The target is a MIP18 family-like domain-containing protein from Pseudomonadota.

Target sequence: MSQTEQLEGTPLIQPSSTDHALHVDVVEACRSVYDPEIPVNIFDLGLVYTILIDDENAVKVIMTLTAPGCPVAGEMPGWVADAVSSVPGVKQVDVDLVWEPPWGMDMMSDEARLELGFM

Starting minibinder sequence: HIQYFVMLRKQGYSRLTAEYLYALAEVAYNDYYRKNPSSKEDKRIYSRYYDKHMENYLEAKRELQ

All structures and outcomes here come from computation, not from experiment.

## Round 1: E26R+Y29F+Y49Q

Binder Glu26 grazes target Ala67, and binder Tyr29 hydrogen-bonds to the backbone of target Pro68. Binder Tyr49 rests against target Pro68, Trp99 and Pro102 and hydrogen-bonds to the Trp103 backbone. In predicted binding, the running best, here the starting design, has a large advantage over this variant.

No reliable complex emerges. Removing both tyrosines' hydroxyls and one ring may explain this, though the replacements cannot be judged separately.

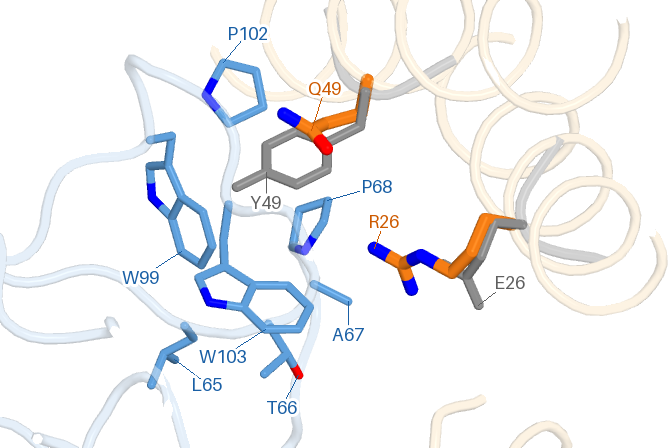
Y49Q+E26R overlaid on the earlier pose, with old side chains gray, new ones orange, and target residues, including Pro68, Trp99 and Pro102, blue. These views use one predicted model apiece and draw its polar contacts as dashes; the text follows the consensus of the predictions, so the two can differ.

## Round 2: Q3H+K52Y

Binder Gln3 touches target Glu37 and hydrogen-bonds to its backbone, while binder Lys52 meets target Pro102. Per the model, the pair probably enhances recognition, and both replacements carry forward.

The new Tyr52 covers target Pro102 and Gly104, while binder His3 only brushes target Glu37. A ring lying along this loop may outweigh the backbone hydrogen bonds lost at binder positions 3, 46 and 49.

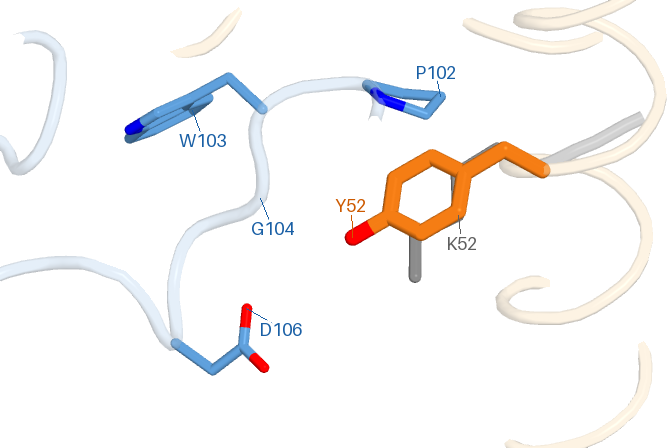
K52Y beside target Pro102, Trp103 and Gly104.

## Round 3: I2L+K40S

Binder Ile2 sits among target Ile38, Thr66, Trp103 and Met105; binder Lys40 has no lasting contact. The variant is predicted to associate about as readily as the running best and is not kept.

Binder Leu2 retains all those partners except Thr66, suggesting that this largely nonpolar patch accepts either isomer.

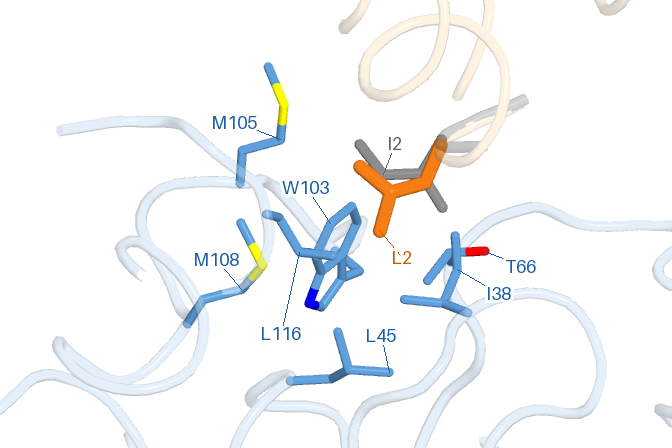
I2L among target Ile38, Thr66, Trp103 and Met105.

## Round 4: E19L

Glu19, in the binder's second helix, just reaches target Met105. Grafting E19L onto the running best improves its modelled grip, and the replacement stays.

The leucine settles against target Met105, whose greasy side chain likely favors it over a carboxylate. Binder Tyr46 also regains its hydrogen bond to the backbone of target Gly69.

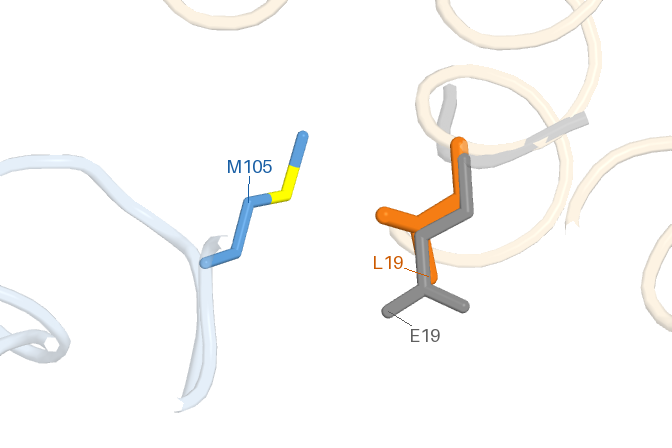
E19L beside target Met105.

## Round 5: I2L+S38K

Binder Ile2 now contacts target Phe118 alongside its earlier partners; Ser38, in a binder loop, has no stable contact. With this pair, affinity is expected to increase, and both carry forward.

Binder Leu2 gives up only target Phe118, and binder Lys38 gains no partner, so the contacts do not explain the improvement. Given the tie in round 3, I2L cannot take the credit alone.

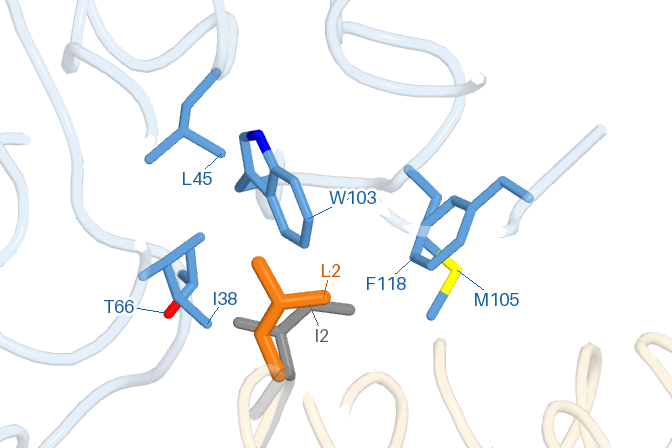
I2L with target Ile38, Trp103, Met105 and Phe118.

## Round 6: R9K+T17E

Arg9, in the binder's first helix, hydrogen-bonds to the backbone of target Gly117; binder Thr17 makes no consistent contact. In the presence of these replacements, computed binding appears diminished, and neither is kept.

The lysine touches target Gly117 without the hydrogen bond. Positive charge alone may not substitute for arginine's reach and geometry, though T17E could also contribute.

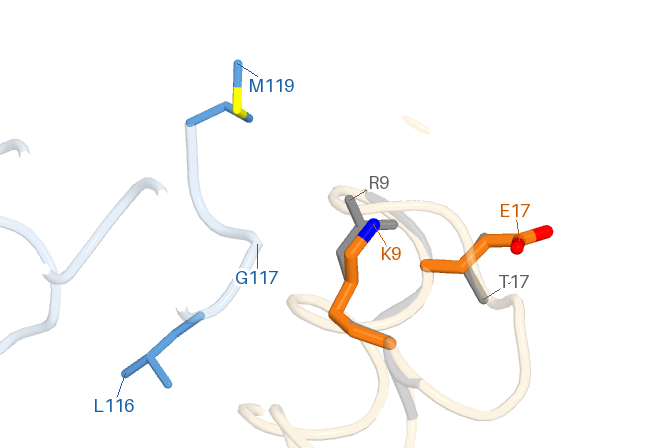
R9K+T17E with target Leu116, Gly117 and Met119.

## Round 7: A25N+A28R+N56E

Ala25 and Ala28 lie in the binder's second helix and Asn56 in its third, none in sustained contact with the target. Against the running best, the predicted advantage goes to the variant, and all three carry forward.

The new side chains find no regular target partner either. Any effect on helix stability or electrostatics remains a guess.

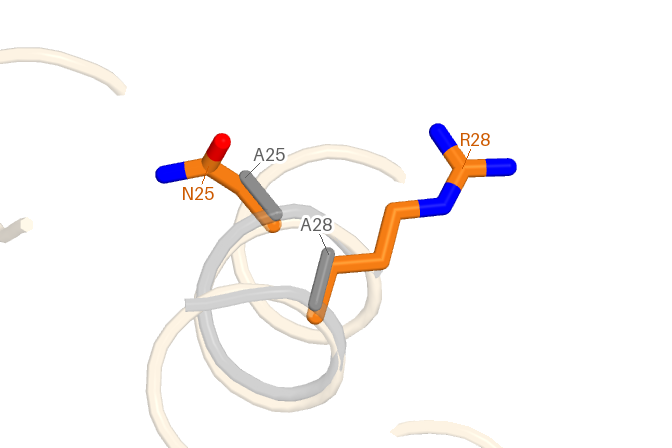
A25N+A28R, with no target residue near enough to draw.

## Round 8: R9F

This replacement removes the binder arginine that bonds to target Gly117. Per the model, it probably impairs recognition, so the arginine stays.

The phenylalanine leans on target Phe118, but its ring cannot donate the hydrogen bond, a likely cost shared with round 6. Binder Arg15 gains a backbone bond to target Phe118, while binder Tyr49 loses its bond to target Trp103.

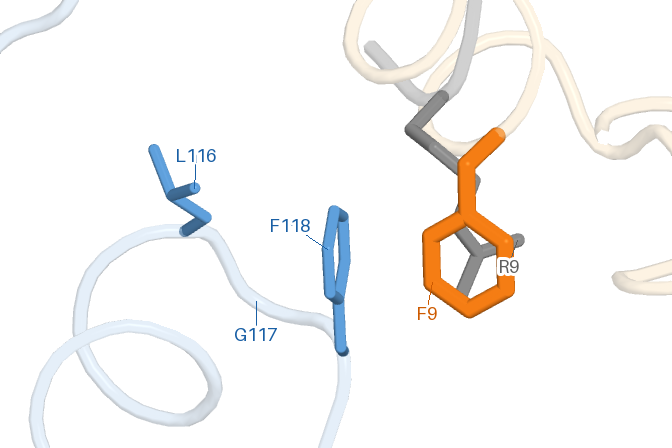
R9F beside target Leu116, Gly117 and Phe118.

## Round 9: Y52W

Tyr52, in the binder's third helix, spans target Pro102 and Gly104. The tryptophan variant is predicted to associate less readily than the running best and is dropped.

Tryptophan keeps target Pro102 but loses Gly104. Its bulkier ring probably fits this loop less closely.

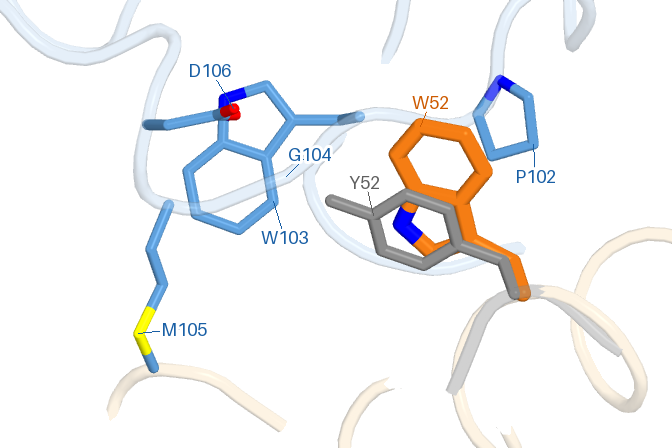
Y52W beside target Pro102 and Gly104.

## Round 10: I45Y

Ile45, also in the binder's third helix, nestles against target Pro68 and Trp99. Grafting I45Y onto the running best greatly loosens its modelled grip, and isoleucine stays.

Tyrosine retains only target Trp99. Binder His1 also leaves target Ala67, and binder Arg48 leaves target Pro102, suggesting that the larger side chain shifts the binder.

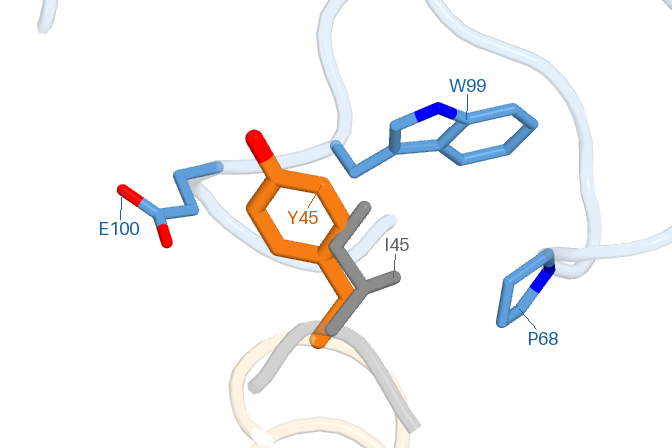
I45Y near target Pro68, Trp99 and Glu100.

## Round 11: Y22I+I45F

Binder Tyr22 rests on target Met105, and binder Ile45 bridges target Pro68 and Trp99. With this pair, affinity is expected to fall sharply, and both are discarded.

The model cannot place the binder reliably. A ring at position 45 may again be too bulky, although losing binder Tyr22 could matter as much.

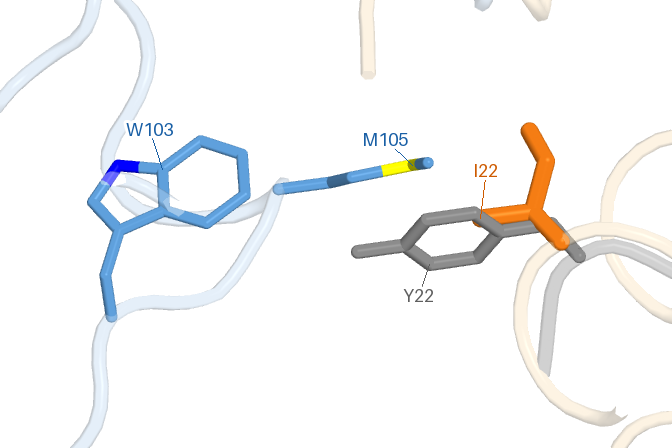
Y22I overlaid on the earlier pose, near target Trp103 and Met105.

## Round 12: V6W

Val6, in the binder's first helix, touches target Leu116. In the presence of V6W, computed binding appears essentially unaffected, and valine stays.

Tryptophan keeps that contact and reaches target Ile38 and Pro39 too. There seems to be room for it, but extra contact brings no clear predicted benefit.

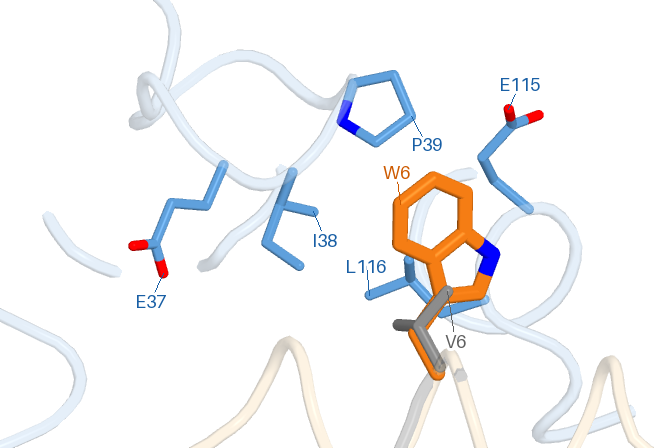
V6W among target Ile38, Pro39 and Leu116.

## Round 13: L2M+Y29V

Binder Leu2 occupies the patch around target Ile38 and Trp103, while binder Tyr29 bonds to the backbone of target Pro68. Predicted binding heavily favors the running best, which stands.

The variant has no dependable bound arrangement. Valine cannot supply tyrosine's hydrogen bond, and flexible methionine may fit less snugly; either could contribute.

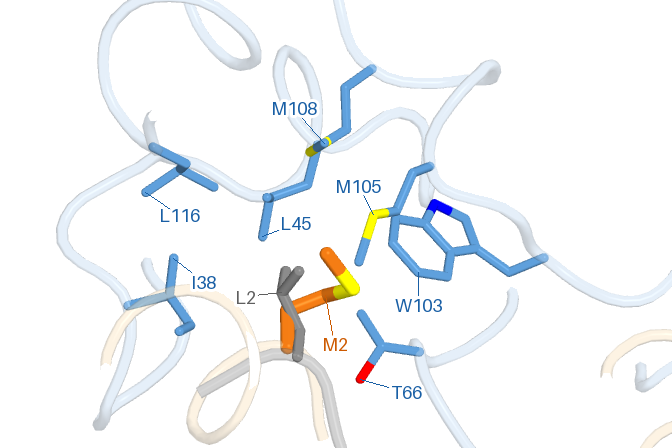
L2M overlaid on the earlier pose, among target Ile38, Trp103 and Met105.

## Round 14: L19E+Y20L

Binder Leu19 now only skims target Met105 and Phe118, and binder Tyr20 has no persistent contact. Per the model, the pair probably impairs recognition, and it is dropped.

The restored glutamate lies against target Phe118, while binder Leu20 remains unengaged. A charge beside nonpolar side chains is the likely cost, consistent with round 4.

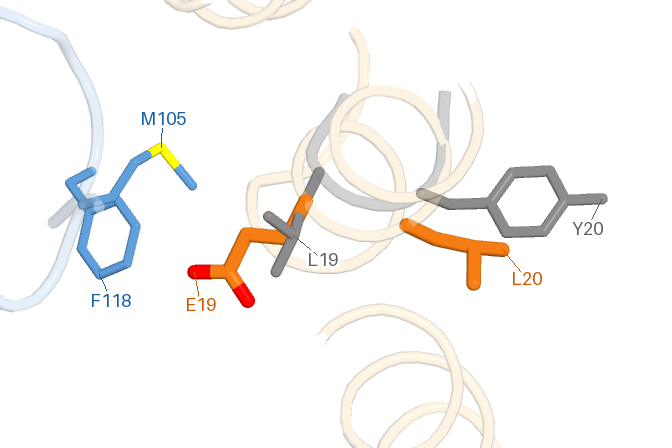
L19E+Y20L with target Met105 and Phe118.

## Round 15: R9K+I45Q+R48P

Binder Arg9 bonds to target Gly117, and binder Ile45 meets target Pro68 and Trp99. Binder Arg48 forms a salt bridge with target Glu100 and touches Pro102. The variant is predicted to associate far less readily and is set aside.

Its placement is uncertain. Proline removes the charge needed for the salt bridge and may distort the helix, while glutamine brings polarity to a nonpolar contact. Their shares, and that of R9K, are unresolved.

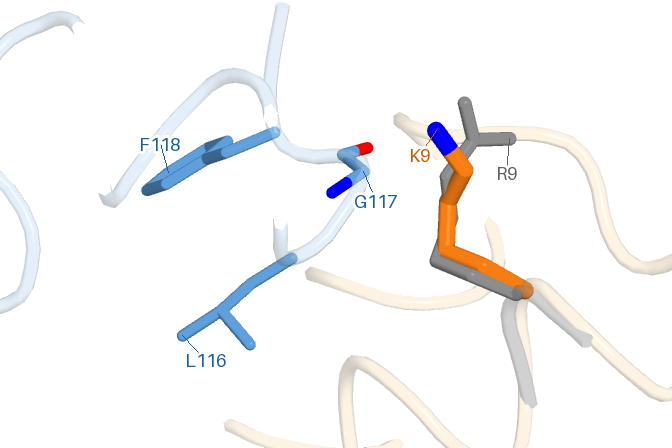
R9K overlaid on the earlier pose, near target Gly117 and Phe118.

## Round 16: Y29L+Y52W

Binder Tyr29 bonds to target Pro68, and binder Tyr52 covers target Pro102 and Gly104. Grafting this pair onto the running best loosens its modelled grip, so both tyrosines stay.

Binder Leu29 holds no contact, the tryptophan again misses target Gly104, and binder Tyr49 loses its bond to target Trp103. Since Y52W is unfavorable alone, the cost of Y29L is unclear.

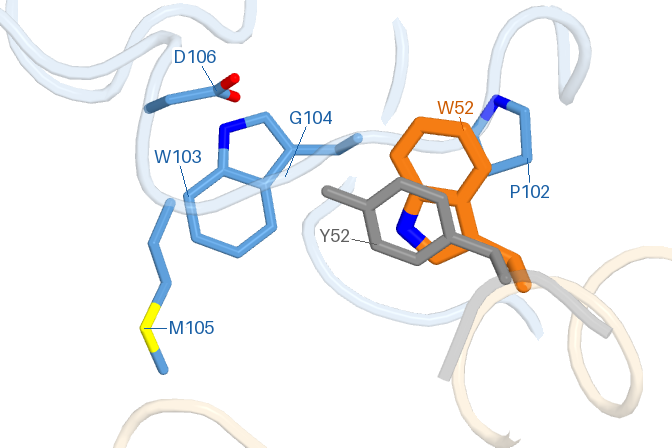
Y52W near target Pro102, Trp103 and Gly104.

## Round 17: F5Y+R9K

Binder Phe5 lies against target Met105, Gly117 and Phe118, with binder Arg9 bonding to that same glycine. With these replacements, affinity is expected to drop steeply, and neither is kept.

No trustworthy complex results. The added hydroxyl may suit these nonpolar surroundings poorly, compounding the loss of arginine.

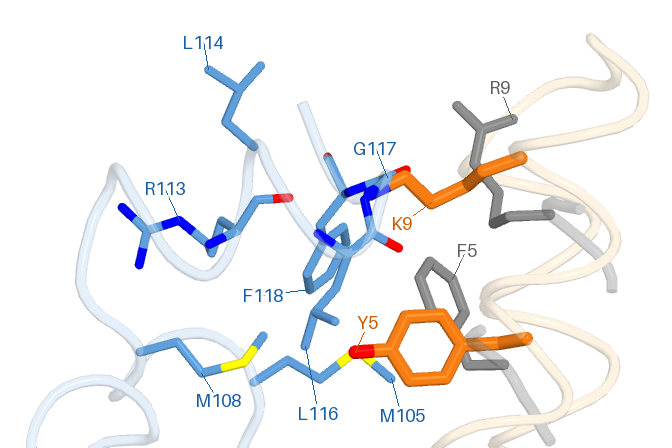
F5Y+R9K overlaid on the earlier pose, with target Met105, Gly117 and Phe118.

## Round 18: L2K+R9K

Binder Leu2 contacts target Ile38, Thr66, Trp103 and Met105, while binder Arg9 holds the backbone of target Gly117. In the presence of both lysines, computed binding appears greatly diminished, and the running best stands.

The model settles on no convincing arrangement. Burying a charge at position 2 is a plausible penalty on top of any from R9K.

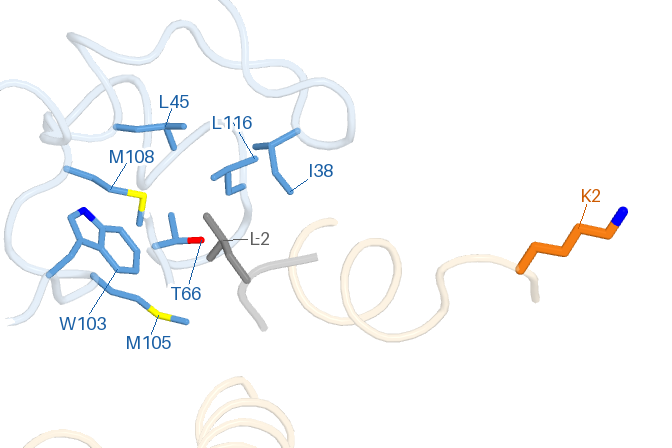
L2K overlaid on the earlier pose, among target Ile38, Trp103 and Met105.

## The overall best

The round 7 design is the overall best. It carries I2L+Q3H+E19L+A25N+A28R+S38K+K52Y+N56E and is predicted to bind far better than the start, with a confidently modelled interface.

Final sequence: HLHYFVMLRKQGYSRLTALYLYALNEVRYNDYYRKNPKSKEDKRIYSRYYDYHMEEYLEAKRELQ

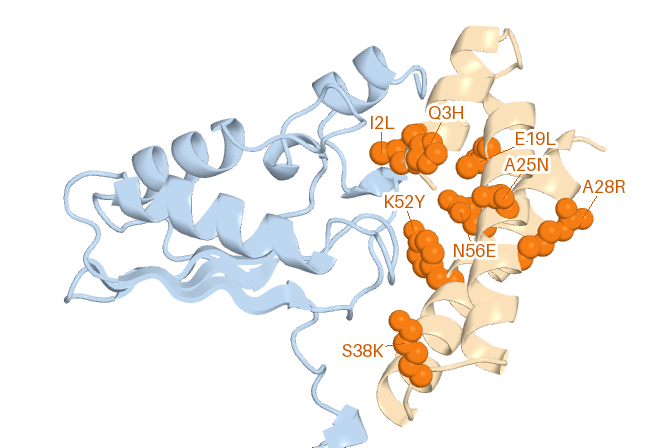
The whole final complex, with the target pale blue, the binder pale orange and side chains that differ from the start as orange spheres.

## What the predictions favor

In the binder's first two helices, the predictions favor nonpolar side chains around target Met105: leucine or isoleucine at position 2, leucine over glutamate at 19, and probably Phe5 and Tyr22. Arginine is preferred at 9, where it bonds to the backbone of target Gly117. Binder Tyr29 offers a similar bond to target Pro68, although, like positions 5 and 22, it is never tested alone.

In the third helix, they favor compact, aliphatic Ile45 against target Pro68 and Trp99, and tyrosine at 52 over target Pro102 and Gly104. Combined replacements also support keeping binder Arg48 for its salt bridge to target Glu100, and binder Tyr49 for its ring contacts and hydrogen bond.

The clearest things to avoid are tyrosine at binder position 45, phenylalanine at 9 and tryptophan at 52. Lysine at 2 or 9, tyrosine at 5, phenylalanine or glutamine at 45, and proline at 48 are also suspect. Position 6 tolerates tryptophan, but without predicted gain.